Q: What surface does this minibinder cover on its target, a carboxymuconolactone decarboxylase family protein from Chloroflexota?

The target sequence is MVSSSRPVTFRKRHYRSLAQLLADLRQLFALRGGGSVRAATRERLMLTVTAVNRCRYCAAFHSQVAQLSGLSTDEVAQLLGGVTSLAPAGEIPALVYARQWAEAGGNPPAELQAQLVAIYGAEQARAIERVLRVIWIGNLLGNSWDALLFRLSAGRLGQGREASSQ

The starting binder is SFFRELERFFRRIGFPIDFSLIPERRIRRFMRRFFRELDRQGITPDEFVGALFILFHFFPGFPRRDVERLLRQLRRFLDYYYRDYRRRYR

Predicted structure:
Amino acid sequence: MVSSSRPVTFRKRHYRSLAQLLADLRQLFALRGGGSVRAATRERLMLTVTAVNRCRYCAAFHSQVAQLSGLSTDEVAQLLGGVTSLAPAGEIPALVYARQWAEAGGNPPAELQAQLVAIYGAEQARAIERVLRVIWIGNLLGNSWDALLFRLSAGRLGQGREASSQ
Amino acid sequence: SFFRELERFFRRIGFPIDFSLIPERRIRRFMRRFFRELDRQGITPDEFVGALFILFHFFPGFPRRDVERLLRQLRRFLDYYYRDYRRRYR
Repeated sequence: MVSSSRPVTFRKRHYRSLAQLLADLRQLFALRGGGSVRAATRERLMLTVTAVNRCRYCAAFHSQVAQLSGLSTDEVAQLLGGVTSLAPAGEIPALVYARQWAEAGGNPPAELQAQLVAIYGAEQARAIERVLRVIWIGNLLGNSWDALLFRLSAGRLGQGREASSQ
Repeated sequence: SFFRELERFFRRIGFPIDFSLIPERRIRRFMRRFFRELDRQGITPDEFVGALFILFHFFPGFPRRDVERLLRQLRRFLDYYYRDYRRRYR
């Protein structure tokens, strides 16, 4: 049983200041080009990172896109809960990496990156890293948007249901 | 308008947002901070919009036409508030 009567708080780990967010968005220009990741794999990676960062907008959006890319509703729910039981076996090391990457704030130990390269090769590992950085930026943008809505509306918007017992 | 396109985007993913709950004076104050930070980091408004276009490229759930329309409205919204920023901070 969890009480939800306390005021909404925004954890620093899950959102960015305006200055940090703009610096993150600037990184997107360096992420253009390079190899690609299959749509279903991309969405599994994105849901995995989103599960760590708890971006509700990204969770809703990528749940829809993932299902359009062939994922079942059961797999989507499992990935958002940190479970990879329904994922293709060949993708499991990438999904484990994605969770560890996100838990490390996008700065994993070099050993973990080397393991990814060893399994998938340098080109595919770079493509995977790009997907993780993109969704990381997207997650923090969404969380920061929610925090901004909360501040600009004096608490009437943002954070969803926990702010609604007026 | 920009808020109408934003409403469409968020409603599509299940989050209706009533932007009338945000006083225009708070939007204006935030936009001044926003432009000051863009200046500090050397980011042009076009670069900001371009970064969002790149981000949306990785989220193919919206048709490209709808993304382009949203970003055009964002650019117009930025132009509107940029006039206020320049007048006060020149």

A: It covers a largely helical surface rich in leucines and aromatic residues, with several arginines among them. All structures and outcomes here are computed, with no experimental measurement behind them.

Q: The first step mutates the binder with F10K, F30L, G50A and F59L. F10 rests on target Y57 and W145, F30 on L148, and F59 on M46, F61, H62 and I135, while G50 grazes F29. What happens?

A: The variant is expected to be a much weaker binder. K10 finds no steady partner, L30 only brushes target L152, and L59 lies against M46 and V134. Losing so much aromatic surface probably hurts.

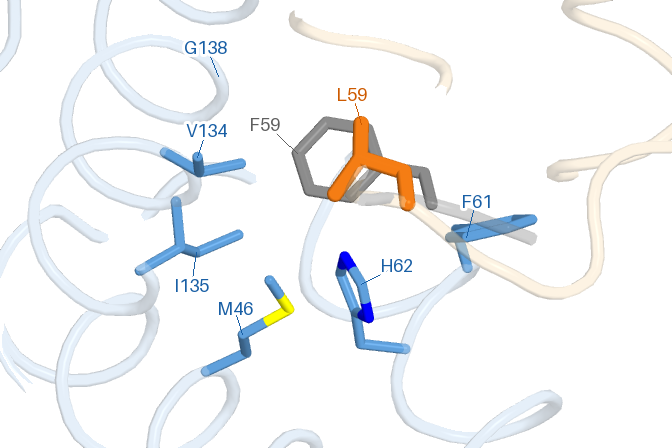
F59L near target M46, F61, H62 and I135, with the old side chain gray, the new one orange and target residues blue. Each close-up shows one of several predicted models, with close polar atoms joined by dashes; the description keeps to bonds found in a majority of the models.

Q: What about F10Y, I13Q, D18M and P60E? Besides F10's aromatic contacts, I13 meets target Y57 and F61, D18 grazes L157, and P60 touches R42.

A: These are predicted to weaken binding greatly. No reliable bound arrangement emerges, so the contacts cannot explain the loss.

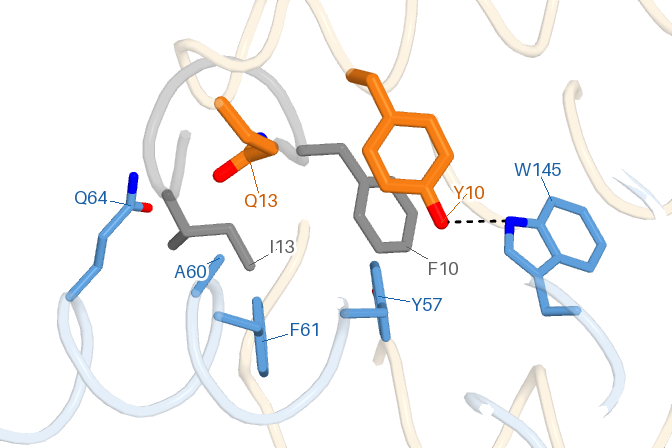
F10Y and I13Q near target Y57, F61 and W145.

Q: Next come D18E, L21I, R33H and F58L. Loop residue L21 lies on target R156 and L157, and F58 on V134; D18 and R33 skim L157 and L18, respectively.

A: Predicted binding is far weaker. E18 and I21 keep the old contacts, but H33 has none that last and L58 hardly reaches target V134. Binder I13 also leaves target F61, so small losses may add up.

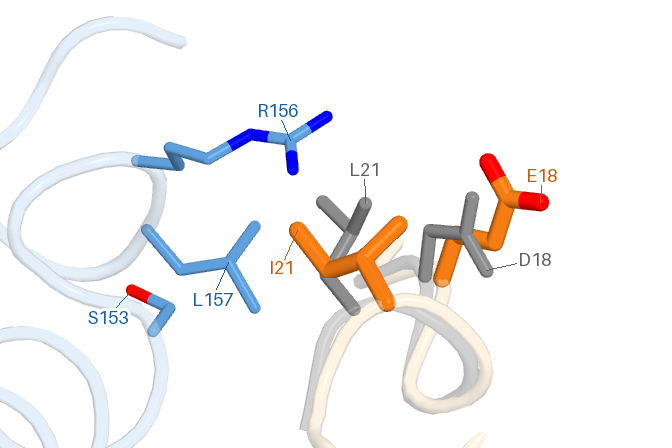
L21I and D18E beside target S153, R156 and L157.

Q: And R33I, E37I, E47D and F58T? E37 sits against target L18, A19 and L22, and F58 against V134, while R33 brushes L18 and E47 brushes F29.

A: This is expected to be a far weaker binder. I33, I37 and D47 make no stable contact, and T58 just grazes target L25. Even a greasy replacement can evidently miss a surface that glutamate's longer chain reaches.

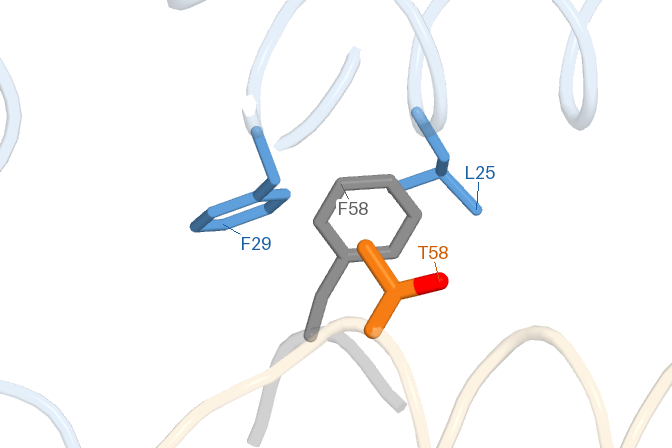
F58T near target L25 and F29, with the old binder overlaid on the new pose.

Q: What does F19L do alone? F19 is a loop residue touching target W145.

A: It is predicted to leave binding about the same, so the parent sequence remains the starting one. L19 still meets target W145, suggesting that an aromatic ring is optional here.

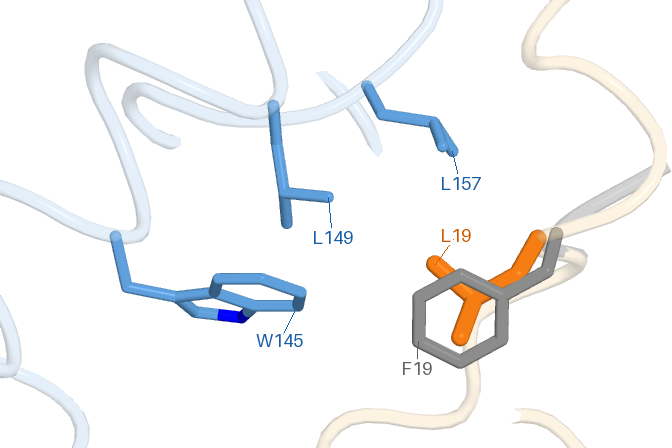
F19L with target W145, L149 and L157.

Q: How about P60F, in the binder's third helix, where the proline touches target R42?

A: It is predicted to strengthen binding and enters the parent sequence. F60 nestles among target M46, F61, H62, V134, I135 and G138, a mostly nonpolar pocket that the large ring probably fills well. Its neighbors rearrange: binder F59 shifts to target L28, L31, R32 and V134, and F58 moves to R32. Binder E47 also gains a salt bridge with target R26.

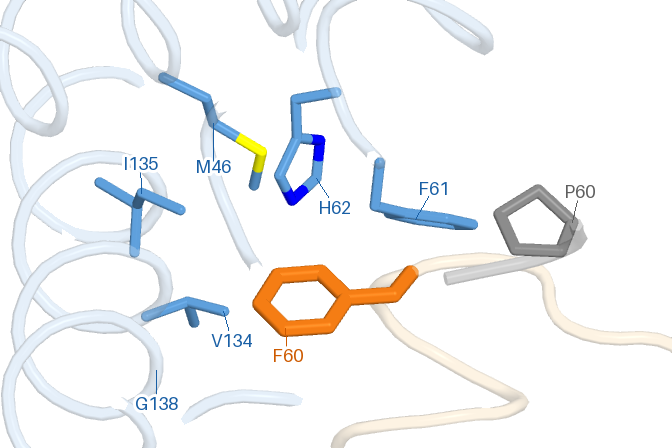
P60F among target M46, F61, H62, V134, I135 and G138, with the old binder overlaid on the new pose.

Q: Now take F10I, I17M, L21Y and E37R. F10 contacts target Y57 and W145, I17 contacts L149 and L157, L21 contacts R156 and L157, and E37 contacts L18, A19 and L22.

A: Together they are predicted to weaken binding sharply, and the binder shifts position. I10 loses target W145, M17 trades L157 for Y57, and Y21 and R37 make only glancing contact. Poorer fit in several places seems the likely cause.

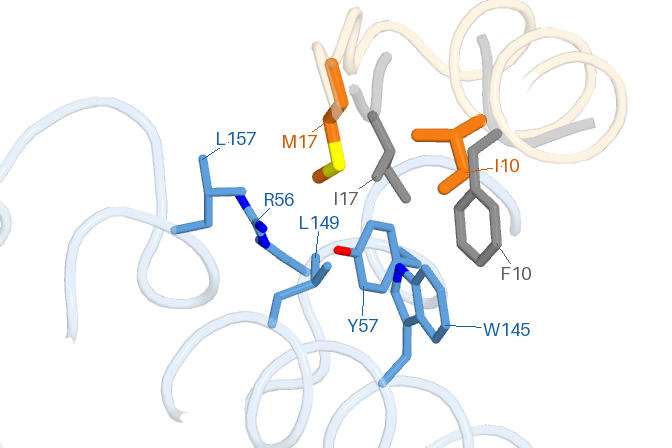
I17M and F10I near target Y57, W145, L149 and L157.

Q: What of I17T, R26F, F34N and F59L? I17 touches target L149 and L157, and binder R26 rests on L152 and hydrogen-bonds to R151's backbone. F34 skims L18 and L22, while F59 covers L28, L31, R32 and V134.

A: A much weaker binder is expected. T17 loses target L149, L59 loses L31 and R32, and F26 cannot donate arginine's hydrogen bond. Although N34 meets target L18, reduced packing and lost polar contacts plausibly outweigh that.

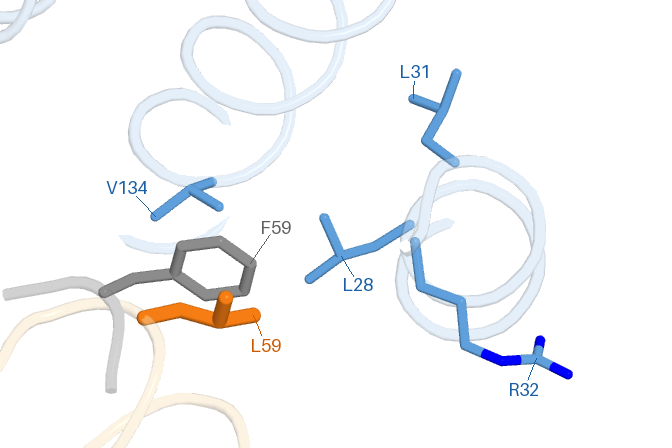
F59L beside target L28, L31, R32 and V134.

Q: And Q41E by itself? This second-helix glutamine hydrogen-bonds to target A19's backbone and forms a backbone hydrogen bond with target R26.

A: The mutation is predicted to weaken binding. E41 keeps the bond to target R26 and touches L22, but the A19 bond disappears. A likely reason is that glutamine's amide can donate to a backbone carbonyl, whereas charged glutamate cannot.

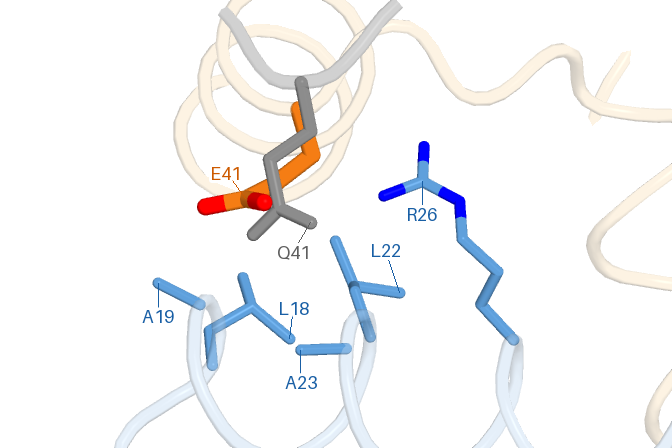
Q41E near target A19, L22 and R26.

Q: Suppose Q41F comes with L52Q, F59L and F62L. Q41 bonds to target A19 and R26, L52 touches L25, F59 covers the patch around L28, and F62 meets F61.

A: Binding is predicted to weaken drastically. The variant has no trustworthy placement on the target, leaving the cause unresolved.

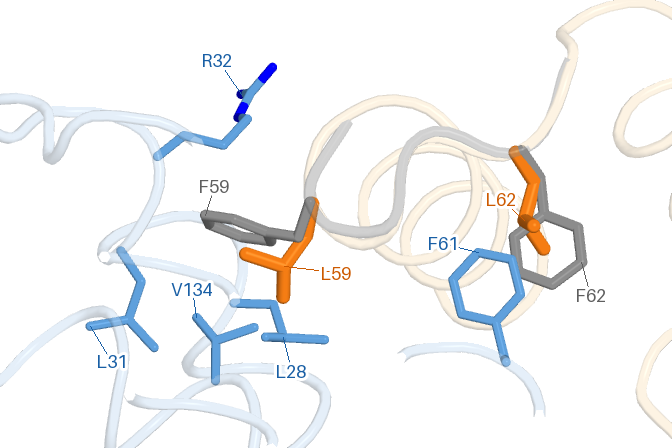
F59L and F62L near target L28, F61 and V134, with the variant overlaid on the earlier design's pose.

Q: Another step combines P16D, F35I, F58D and Y82E. F58 lies against target R32, and the others have no steady target contact.

A: The result is expected to be a stronger binder and becomes the parent sequence. D58 forms a salt bridge with target R32, and D16 makes a backbone-to-backbone hydrogen bond with E162, while I35 and E82 remain without partners. Charge pairing and a better-seated loop may both help, but no single mutation can be credited.

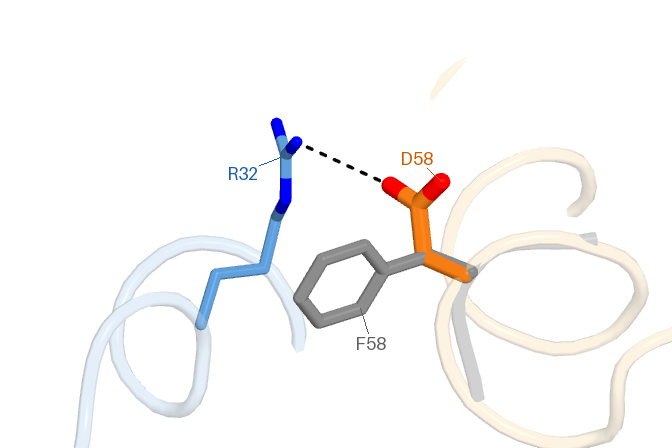
F58D beside target R32.

Q: What follows from D16I, F30Y, I43R and F48Y? D16 bonds to target E162's backbone, F30 touches L18 and L148, I43 touches L22 and R26, and F48 touches L22 and L25.

A: They are predicted to weaken binding substantially. I16 loses the backbone bond, Y30 retains only target L148, and Y48 moves to L18. R43 puts positive charge near target R26, where repulsion probably adds to the damage.

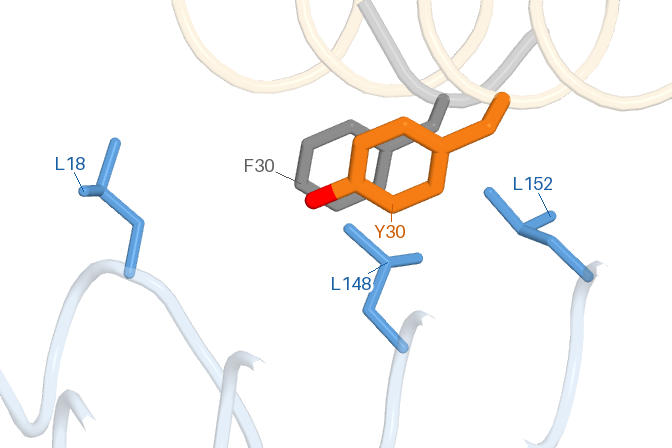
F30Y near target L18, L148 and L152.

Q: Consider F10K, G50E, F59M and F60T. F10 rests on target Y57 and W145, G50 grazes F29, F59 covers the L28 patch, and F60 occupies the pocket by M46.

A: This variant is expected to be a far weaker binder. With no credible bound structure, blaming the loss of the aromatic rings is only an inference.

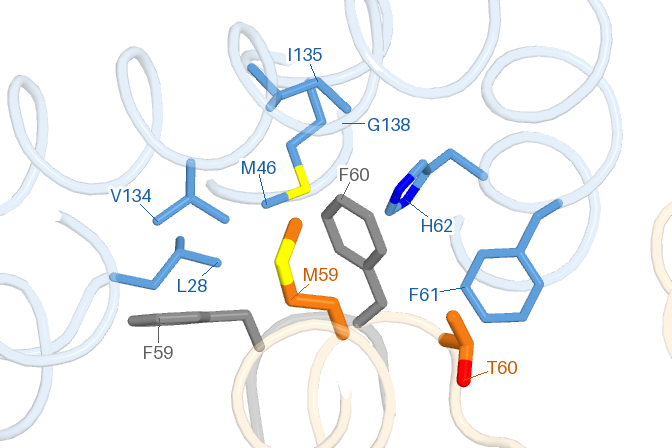
F59M and F60T near target L28, M46, F61 and V134, with the variant overlaid on the earlier design's pose.

Q: How do F15K, Q41W, F59T and F62W fare? F15 contacts target R56, Y57, A60, E162 and A163. Q41 retains its backbone bond with target R26, F59 covers the L28 patch, and F62 meets F61.

A: Predicted binding weakens greatly. K15 brings like charge close to target R56, and T59 keeps only V134. W41 gains target A19 and L22, and W62 gains Q64 and V65, apparently too little to compensate.

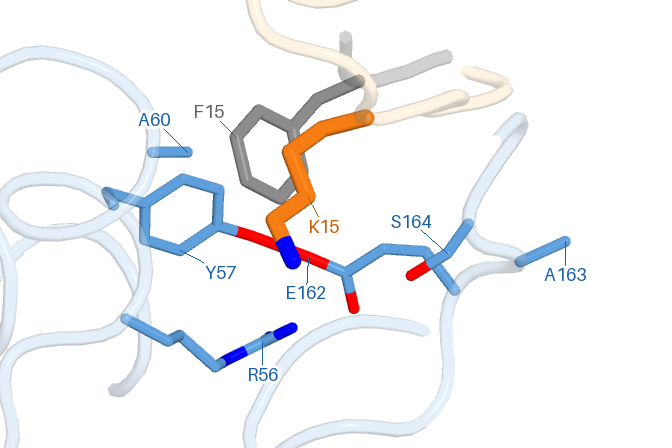
F15K near target R56, Y57, A60 and E162.

Q: What about I54W, where the third helix meets target L28, F29 and R32?

A: This mutation alone is predicted to weaken binding severely. W54 touches the same residues, but binder A51 loses target L25, and F59 leaves L28 and L31 for R42 and M46. The bulky ring probably pushes its neighbors out of place.

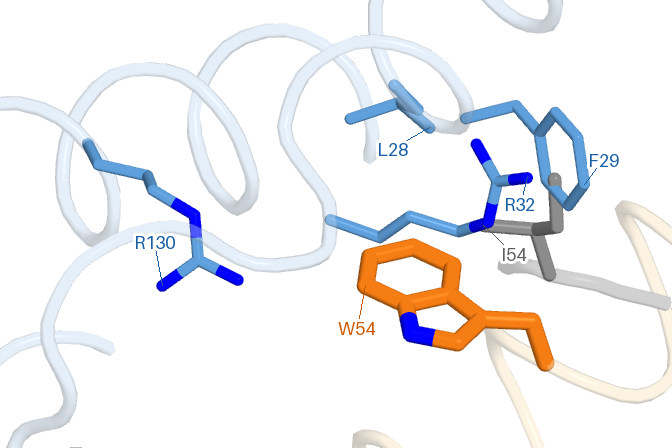
I54W among target L28, F29, R32 and R130.

Q: Which design comes out best overall?

A: It carries P60F together with P16D, F35I, F58D and Y82E. It is expected to be a much stronger binder than the start, and its interface is modelled with confidence.

Its sequence is SFFRELERFFRRIGFDIDFSLIPERRIRRFMRRFIRELDRQGITPDEFVGALFILFHDFFGFPRRDVERLLRQLRRFLDYYERDYRRRYR

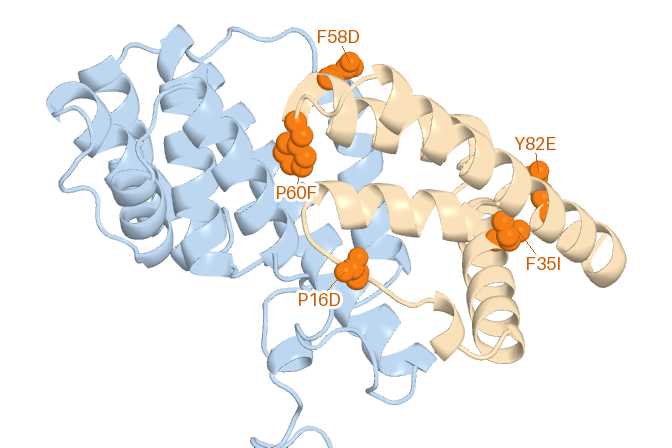
The final complex, with the target pale blue, the binder pale orange and side chains that differ from the start as orange spheres.

Q: So what does this target want from a binder?

A: The predictions favor broad nonpolar coverage with well-placed polar partners. Single mutations give the clearest guidance: phenylalanine at binder position 60 for the pocket by target M46 and I135, isoleucine over tryptophan at 54, and glutamine over glutamate at 41. Position 19 accepts leucine or phenylalanine.

Grouped mutations suggest, less firmly, keeping binder F10 and F15 against target Y57, F30 and F48 on the leucine-rich helices, and F59 by L28. They also support nonpolar residues at 17 and 21 for target L157, glutamate at 37, and aspartates at 16 and 58, the latter facing target R32. The predictions argue against positive charge near target R56 or R26, extra bulk at binder position 54, and replacing several interface aromatics at once.